Designing an antibody against a helical face of YmgB/AriR

How does an antibody grip a surface where acidic and basic side chains crowd around a few leucines and tyrosines? Charges that leave water need partners, and nonpolar patches need covering. That is the problem posed by this helical site on the biofilm development protein YmgB/AriR from Morganellaceae.

Target sequence: MIQDSGQEKMLKQIEIETAAFNRIIHSILKVLTEEQRERIYHNLETISLTLVRDMKDDSDNKLYNREQTIREHALRLLSHESNE

Starting antibody Fv, heavy and light variable domains: VH: EVKLHQSGAELVNPGASVKISCKAPGYNFSGEIIEWVKQRPGHGLEWIGEIKTFIGKTNYNEKFKDKATFTADTSSNTAYMQLSSLTSDDSAVYYCAKLLLVYWGQGTTVTVSS VL: DIELTQSPSSMYASLGERVTITCKASQDIDIYLNWFQQKPGKSPKTLIYHTKNLFDGVPSRFSGSGSGQDYSLIISSLEFEDMGIYYCLQTYTFPYTFGGGTKLELK

Predicted structure:
Amino acid sequence: MIQDSGQEKMLKQIEIETAAFNRIIHSILKVLTEEQRERIYHNLETISLTLVRDMKDDSDNKLYNREQTIREHALRLLSHESNE
Amino acid sequence: EVKLHQSGAELVNPGASVKISCKAPGYNFSGEIIEWVKQRPGHGLEWIGEIKTFIGKTNYNEKFKDKATFTADTSSNTAYMQLSSLTSDDSAVYYCAKLLLVYWGQGTTVTVSS
Amino acid sequence: DIELTQSPSSMYASLGERVTITCKASQDIDIYLNWFQQKPGKSPKTLIYHTKNLFDGVPSRFSGSGSGQDYSLIISSLEFEDMGIYYCLQTYTFPYTFGGGTKLELK
């Protein structure tokens, strides 16, 4: 019961924060020029490149796959019009 | 490790078309930005363009916009480049690459018969 | 389009020699200049991205410097395996463009 209540509070907080970030991102995307959007794509690639370069002892590709998953979600968010 | 695998060498007739594939690792989502590059002996390297595979958005080098067409199949993590109306000037090694051209495929040799 | 001019176009150098290859851009490209090596019959292999960032698995004898329009790749002490062709590449703006290459041969 105590652990379930703490987990529910944490999940609700994450949902609220994610929704707030999503609204900020949507608002920013609406004012970006095409050139600015391409620069942000370039920045996301640079971040991923730096993280992949710094990965050591990743013989089972767990860190790489996690980074690629995060990168893909960021690329999708940058490419999307907000749904709500 | 990151590996891009391209389709095999092509020997083609003038005026024909060819489609080259570039496959990313199978466990990732298809959220790649795939670059395409042409390399001819004596002519150096030329960037053909790129495709954002997840959304299908393309950016072409103006020199190649009437020559190359990029597509992607997100279900198979594969990007494609089709070259049309082939001439001897299209004989080259073609590369795909990702992460700002840091990771390169093995190359695909296209030979247009004379 | 941004033109990248590499110098020299070819050179001979001895083992242990310090080698410097330059790349001059026709306009300011900030820091968005990459270096890669290509051996005969092989695909390109990236050495340095964005001027000075050494990619993992690349020996520390390789380094890069520069800003604006002027960039350099430095090999502090040439080894036998460093033979090949070296290219610079700008990713500042479309179309991305390459230098003409520098062929490095051992004496």
């Amino acid at each position: 019961m105590i652990q379930d209540s703490g987990q529910e509070k944490m999940l609700k907080q994450i949902e609220i924060e994610t929704a707030a970030f999503n609204r900020i991102i949507h608002s920013i995307l609406k004012v970006l020029t095409e050139e600015q959007r391409e620069r942000i794509y370039h920045n996301l690639e640079t971040i991923s490149l730096t993280l992949v370069r710094d990965m050591k002892d990743d013989s089972d590709n767990k860190l790489y796959n996690r980074e690629q998953t995060i990168r893909e979600h960021a690329l999708r968010l940058l490419s999307h019009e907000s749904n709500e | 490790e990151v590996k891009l695998h391209q389709s095999g060498a092509e020997l083609v007739n003038p005026g024909a078309s060819v489609k080259i594939s570039c496959k990313a690792p199978g466990y990732n989502f298809s959220g790649e930005i795939i670059e395409w590059v042409k390399q001819r002996p004596g002519h150096g390297l030329e960037w053909i363009g790129e495709i954002k595979t997840f959304i299908g958005k393309t950016n072409y080098n103006e020199k190649f916009k009437d020559k190359a067409t990029f597509t992607a199949d997100t279900s198979s993590n594969t990007a494609y480049m089709q070259l049309s109306s082939l001439t001897s000037d299209d004989s080259a090694v073609y590369y795909c690459a990702k992460l700002l051209l840091v990771y390169w495929g093995q190359g695909t040799t296209v030979t247009v018969s004379s | 389009d941004i033109e990248l001019t590499q110098s020299p176009s070819s050179m001979y150098a001895s083992l242990g020699e310090r080698v410097t290859i330059t790349c001059k851009a026709s306009q300011d490209i900030d820091i968005y200049l990459n270096w890669f090596q290509q051996k005969p019959g092989k695909s390109p292999k990236t050495l340095i991205y964005h001027t000075k960032n050494l990619f993992d698995g690349v020996p520390s004898r390789f380094s890069g410097s520069g800003s604006g329009q002027d960039y350099s790749l430095i090999i502090s002490s040439l080894e036998f395996e460093d033979m090949g062709i070296y290219y610079c590449l700008q990713t500042y703006t479309f179309p991305y463009t390459f230098g003409g290459g520098t062929k490095l041969e051992l004496k």

Nothing here is measured in a laboratory: structures and outcomes alike are computed predictions. Numbering runs sequentially along each chain. Antibody residues are marked heavy or light, and all others belong to the target. Each round alters the best design so far, called the parent.

1. Q: Would heavy G31N with heavy L100M be expected to raise or lower binding? A: Lower it, most likely, and by a lot. In the parent, the backbone of heavy G31 in CDR-H1 hydrogen-bonds to target R71, while heavy L100 in CDR-H3 rests against H42 and E45. The variant cannot be placed reliably, so its contacts offer no explanation. The starting design remains the parent.

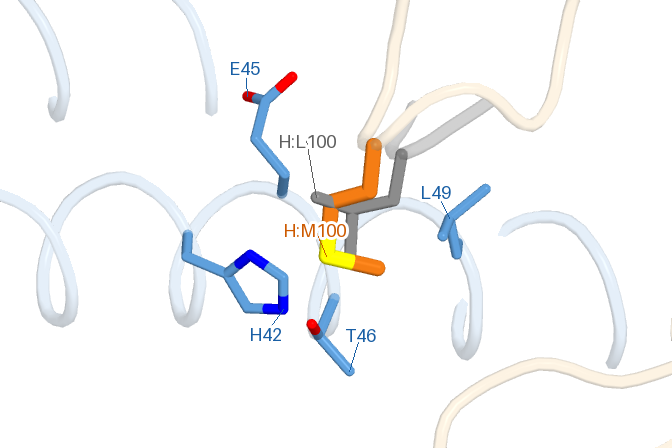
Heavy L100M near target H42, E45, T46 and L49, with the old side chain gray, the new one orange and target residues blue. Here and below, any dashes link polar atoms that lie close in one sampled model; the description keeps to bonds found in a majority of the models.

2. Q: How does a variant with heavy G31A and heavy L99Q compare with the parent in affinity? A: It is predicted to outperform it. Heavy A31 trades the backbone bond to target R71 for contact with E72 and R76. In CDR-H3, heavy Q99 keeps the leucine's contact with R71, reaches L49 and hydrogen-bonds to E45. An amide plausibly suits this partly charged spot, though the credit cannot be divided. Both changes carry forward.

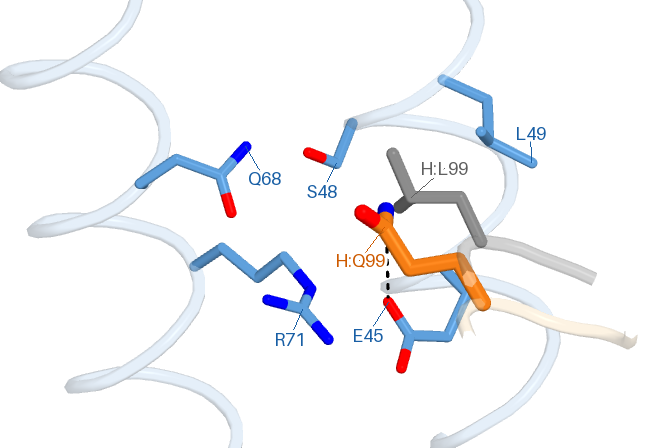
Heavy L99Q among target E45, L49 and R71.

3. Q: Do heavy K98L and heavy Y103D together rate as positive, negative or null for affinity? A: Strongly negative, in the prediction. Removing heavy K98 from beside the like-charged target R71 looks sensible, but the other CDR-H3 change puts an acid where heavy Y103 covers nonpolar L49. That mismatch might be costly, although no dependable binding arrangement emerges to confirm it. The parent stays.

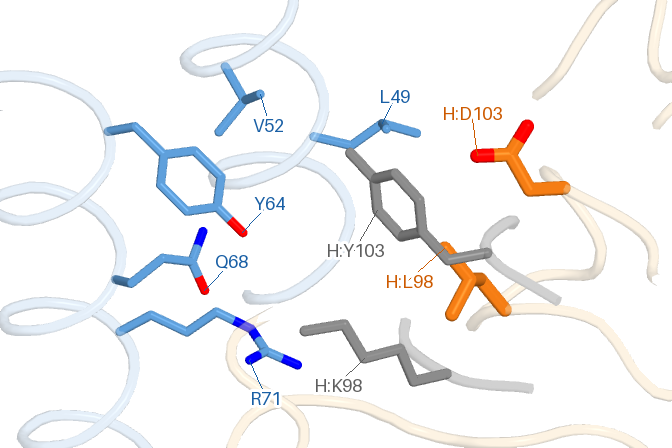
Heavy K98L and Y103D near target L49, Y64 and R71.

4. Q: How does the variant with heavy E32G, I33F and N59S stack up against the parent? A: Far behind it in predicted binding. In the parent, heavy E32 forms a salt bridge with target R71, heavy I33 meets Y41, and heavy N59 in CDR-H2 grazes E38. Glycine gives up the bridge and phenylalanine needs more room, but the modelled complex is too uncertain to show what matters. None is kept.

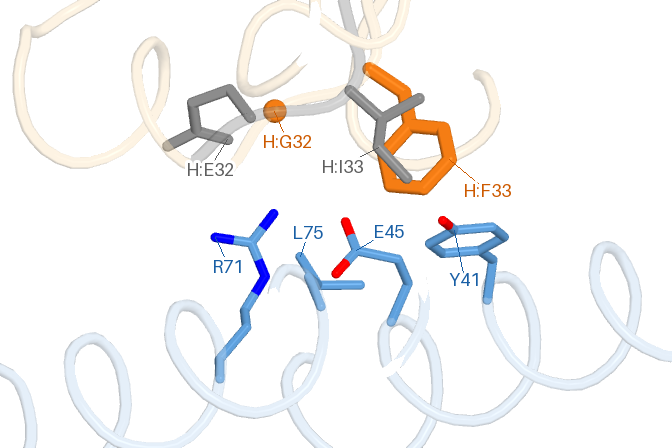
Heavy I33F and E32G near target Y41, E45 and R71.

5. Q: Do heavy F29S, E32W and F54W strengthen binding? A: Yes, they are predicted to. Heavy S29 hydrogen-bonds to target R71 and E72, where phenylalanine only brushed E72. Heavy W32 lies against R71, giving up the salt bridge but also removing an acid from beside E72. In CDR-H2, heavy W54 keeps the old ring's contacts with Y41, L75, R76 and S79 and adds a hydrogen bond to S79. The backbone of heavy S30 and A31 also gains bonds, to E72 and R71 respectively. Better polar pairing may explain the gain, and all three changes enter the parent.

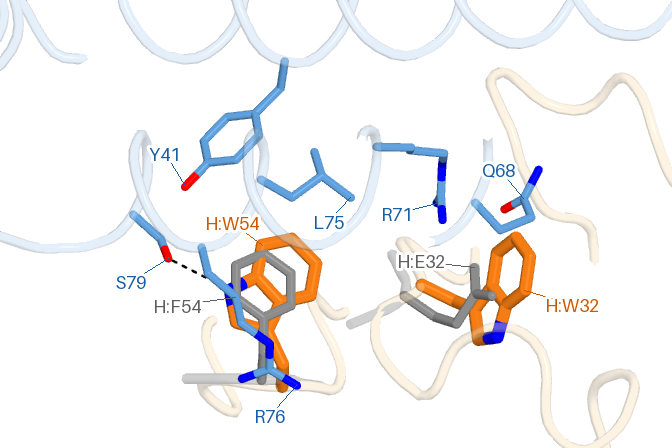
Heavy F54W and E32W with target Y41, R71, L75, R76 and S79.

6. Q: What impact do heavy N28I, light Y32S and light K52S have on binding strength? A: Predicted strength increases. Heavy I28 settles against target N65, which asparagine only skimmed. In CDR-L1, light S32 hydrogen-bonds to R39 where tyrosine leaned on R39 and H42, and light D30 gains a salt bridge to R39. Perhaps the smaller side chain lets that arginine reach polar partners. Light position 52 makes no lasting contact before or after. This variant becomes the parent.

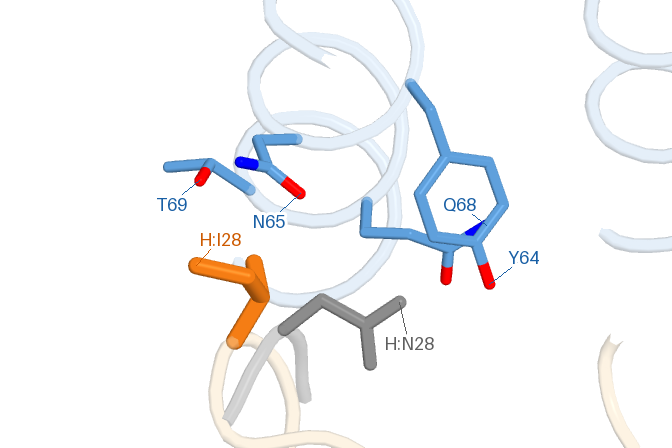
Heavy N28I beside target Y64, N65 and Q68.

7. Q: Would heavy I28N, heavy K52Y and light F94H be expected to raise or lower binding? A: Lower it, most likely. Heavy N28 actually adds contacts, including a hydrogen bond to target N65. However, heavy Y52 in CDR-H2 keeps only Y41, losing the lysine's salt bridge to E38, and light H94 in CDR-L3 scarcely reaches E38, which phenylalanine covered. A looser hold on that glutamate is a plausible cause, even though heavy N59 gains a bond to it. The parent is unchanged.

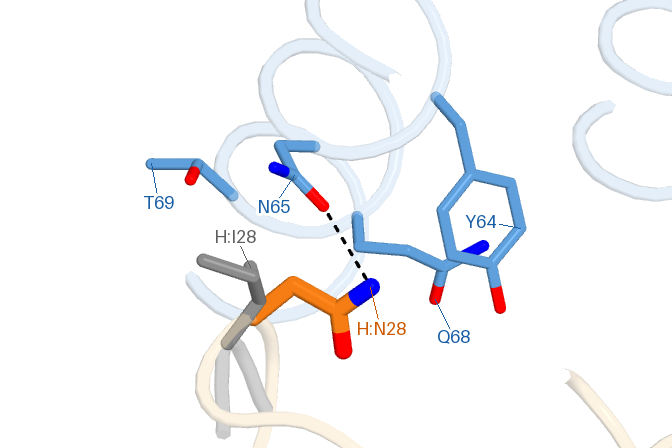
Heavy I28N beside target Y64, N65 and Q68.

8. Q: How does a variant with heavy S30G, heavy L100E and light Y49V compare in affinity? A: It is predicted to fall far short of the parent. Heavy G30 loses the serine's hydrogen bonds to target E72 and R76. Heavy E100 bonds to H42 but leaves E45, which may repel it. In the framework, light V49 still meets target L49 but lacks the tyrosine's bonds to T50. Any of these could contribute, and all are dropped.

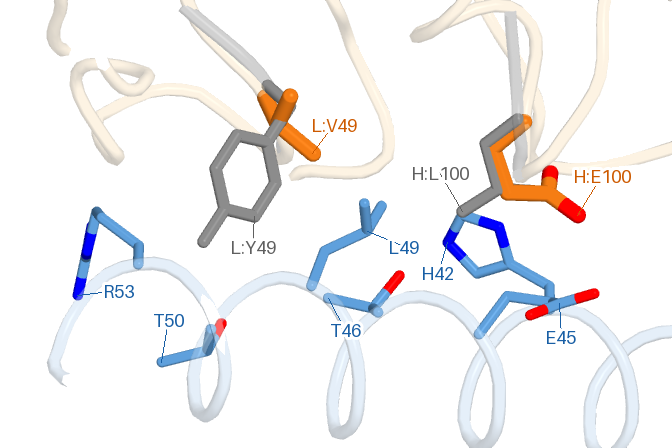
Heavy L100E and light Y49V near target H42, E45, L49 and T50.

9. Q: Are heavy I28N and W32Q together positive, negative or null for affinity? A: Null, most likely. Heavy N28 now has no stable contact, and heavy Q32 hydrogen-bonds to target R71 in place of the ring's contact. Two CDR-H1 backbone bonds disappear, while heavy Q99 gains contact with R71. Gains and losses may cancel, suggesting that neither replaced side chain is indispensable. The parent is retained.

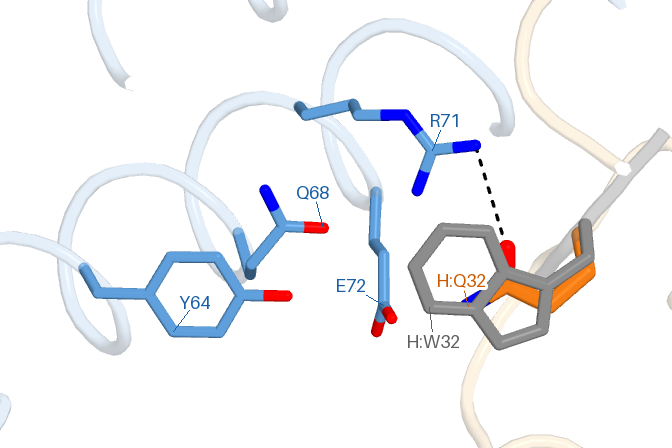
Heavy W32Q near target Q68, R71 and E72.

10. Q: How do heavy I28F, V102P and Y103R stack up against the parent? A: Far behind it, by prediction. Heavy F28 touches target Q68 instead of N65. In CDR-H3, heavy P102 and R103 both lose their predecessors' contact with L49, and heavy Q99 loses it too. Disrupting the cover over this leucine is a likely cost, although light F55 moves in against it. These changes are set aside.

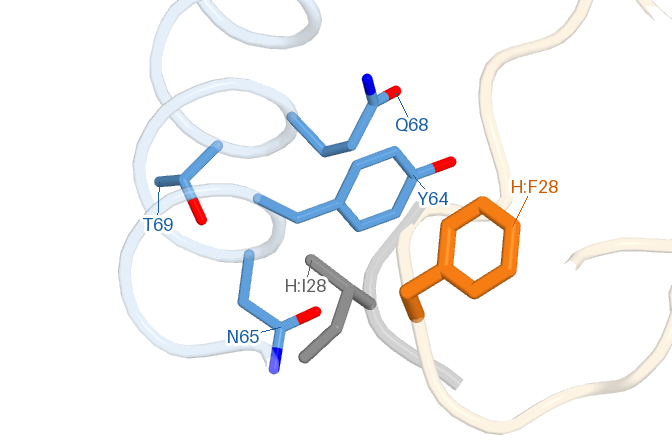
Heavy I28F beside target Y64, N65 and Q68.

11. Q: Do light S32D and Y49F strengthen binding? A: No, predicted binding stays about the same. Light D32 turns the serine's hydrogen bond with target R39 into a salt bridge and touches H42. Light F49 lies against target L49 and T50 without the tyrosine's hydrogen bonds. The ring may matter more than its hydroxyl, or the new bridge may offset a loss. The parent stands.

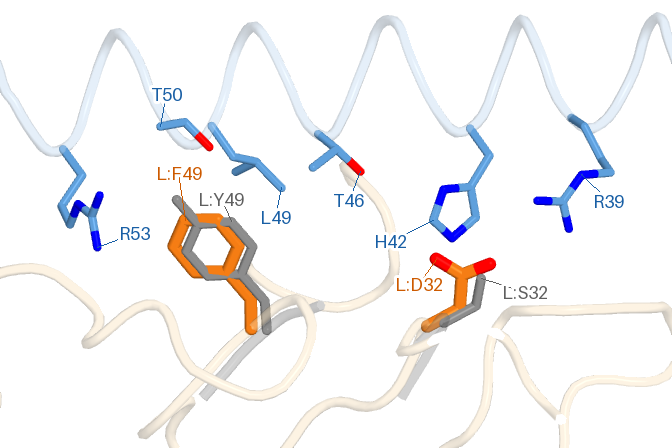
Light Y49F and S32D near target R39, H42, L49 and T50.

12. Q: What impact do heavy W32F and light F94P have on binding strength? A: It is expected to decrease. The smaller ring of heavy F32 hardly reaches target R71, and light P94 loses the phenylalanine's contact with E38. Nearby, light T91 loses hydrogen bonds to R39 and H42, although light Y96 gains one to H42. Proline may be reshaping CDR-L3, but neither change is tested alone. Neither carries forward.

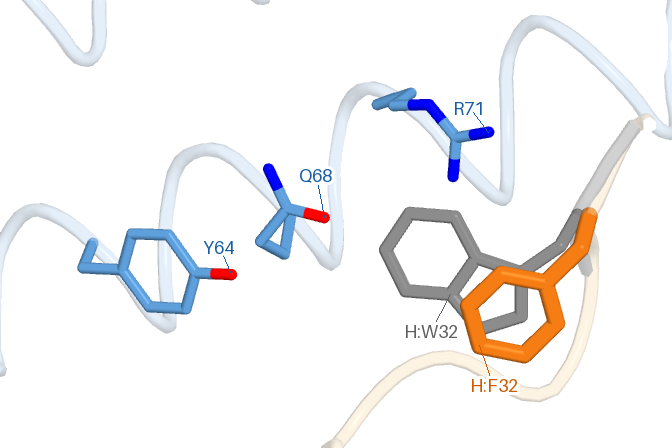
Heavy W32F near target Y64, Q68 and R71.

13. Q: Would heavy I28R, W32Q and Q99L be expected to raise or lower binding? A: Lower it sharply, most likely. Heavy R28 leaves target N65 without finding a partner, and heavy Q32 only grazes R71. Heavy L99 still contacts E45 and L49 but cannot hydrogen-bond to E45. Since heavy W32Q is tolerated in round 9, suspicion falls on the other two changes or on the combination. The parent stays.

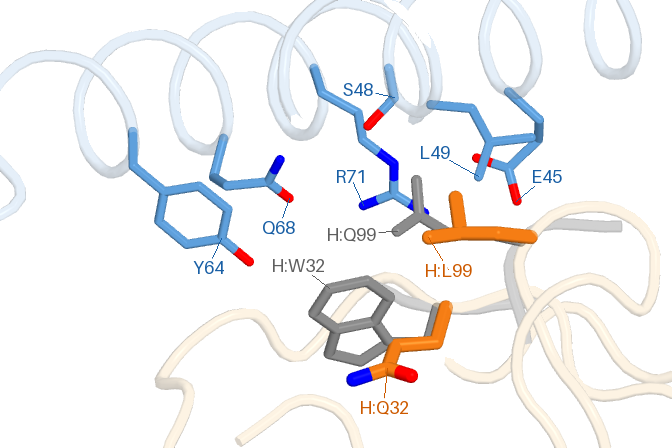
Heavy Q99L and W32Q near target E45, L49 and R71.

14. Q: How does a variant with heavy S29N, heavy Q99L and light Y92F compare in affinity? A: It falls short of the parent in the prediction. Heavy N29 exchanges the serine's bond to target E72 for a backbone bond to R76, while heavy S30 loses its bonds to both. Heavy L99 touches R71 but again forfeits the bond to E45. Light F92 in CDR-L3 preserves the tyrosine's contacts with R39, though light D30 loses its salt bridge there. The thinner polar network probably accounts for the decline, and the variant is discarded.

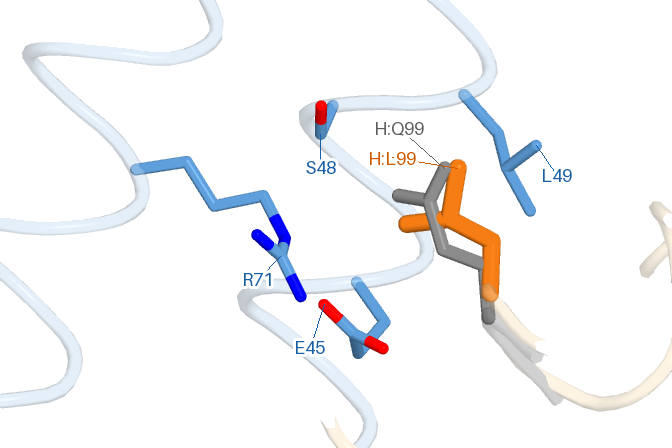
Heavy Q99L among target E45, L49 and R71.

15. Q: Do heavy Q99K, light Y49Q and light L54W rate as positive, negative or null for affinity? A: Strongly negative, most likely. Heavy K99 touches target H42 and E45 without forming a salt bridge, and abandons L49. Light Q49 scarcely meets that leucine and loses the bonds to T50. In CDR-L2, light W54 keeps the backbone bond to R53. Uncovering L49 may contribute, but the whole antibody shifts, which makes blame hard to assign. The parent is kept.

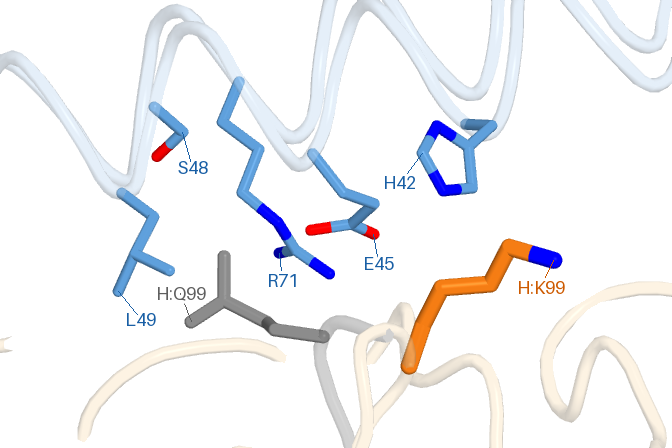
Heavy Q99K near target H42, E45, L49 and R71.

The best design overall comes from round 6, combining heavy N28I, F29S, G31A, E32W, F54W and L99Q with light Y32S and K52S. Its interface is confidently modelled, and its predicted binding is far better than the starting design's.

Final sequences: VH: EVKLHQSGAELVNPGASVKISCKAPGYISSAWIIEWVKQRPGHGLEWIGEIKTWIGKTNYNEKFKDKATFTADTSSNTAYMQLSSLTSDDSAVYYCAKQLLVYWGQGTTVTVSS VL: DIELTQSPSSMYASLGERVTITCKASQDIDISLNWFQQKPGKSPKTLIYHTSNLFDGVPSRFSGSGSGQDYSLIISSLEFEDMGIYYCLQTYTFPYTFGGGTKLELK

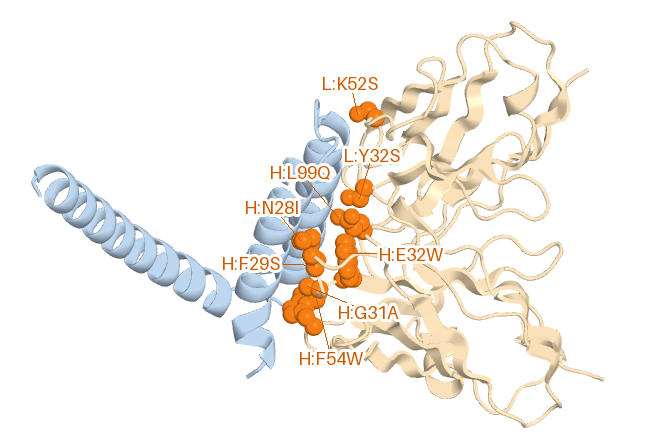
The final complex, with the target pale blue, the antibody pale orange and side chains that differ from the start as orange spheres.

What does this target want? With every round combining changes, the lessons are inferences. The predictions favor nonpolar cover for target L49, supplied by heavy V102, heavy Y103 and an aromatic ring at light 49. Next door, they favor glutamine at heavy 99 to bond with E45, and leucine at heavy 100 against H42.

Around target R71, E72 and R76, they favor small residues at heavy 29 to 31, with serines supplying hydrogen bonds, and tryptophan or possibly glutamine at heavy 32. Tryptophan at heavy 54 covers Y41 and L75 while bonding to S79. Target E38 appears best held by lysines at heavy 52 and 57 with light F94 alongside, and R39 by light D30 with serine or aspartate at light 32.

The predictions discourage charged residues at heavy 99, 100 and 103, proline at heavy 102 or light 94, and losing the ring at light 49.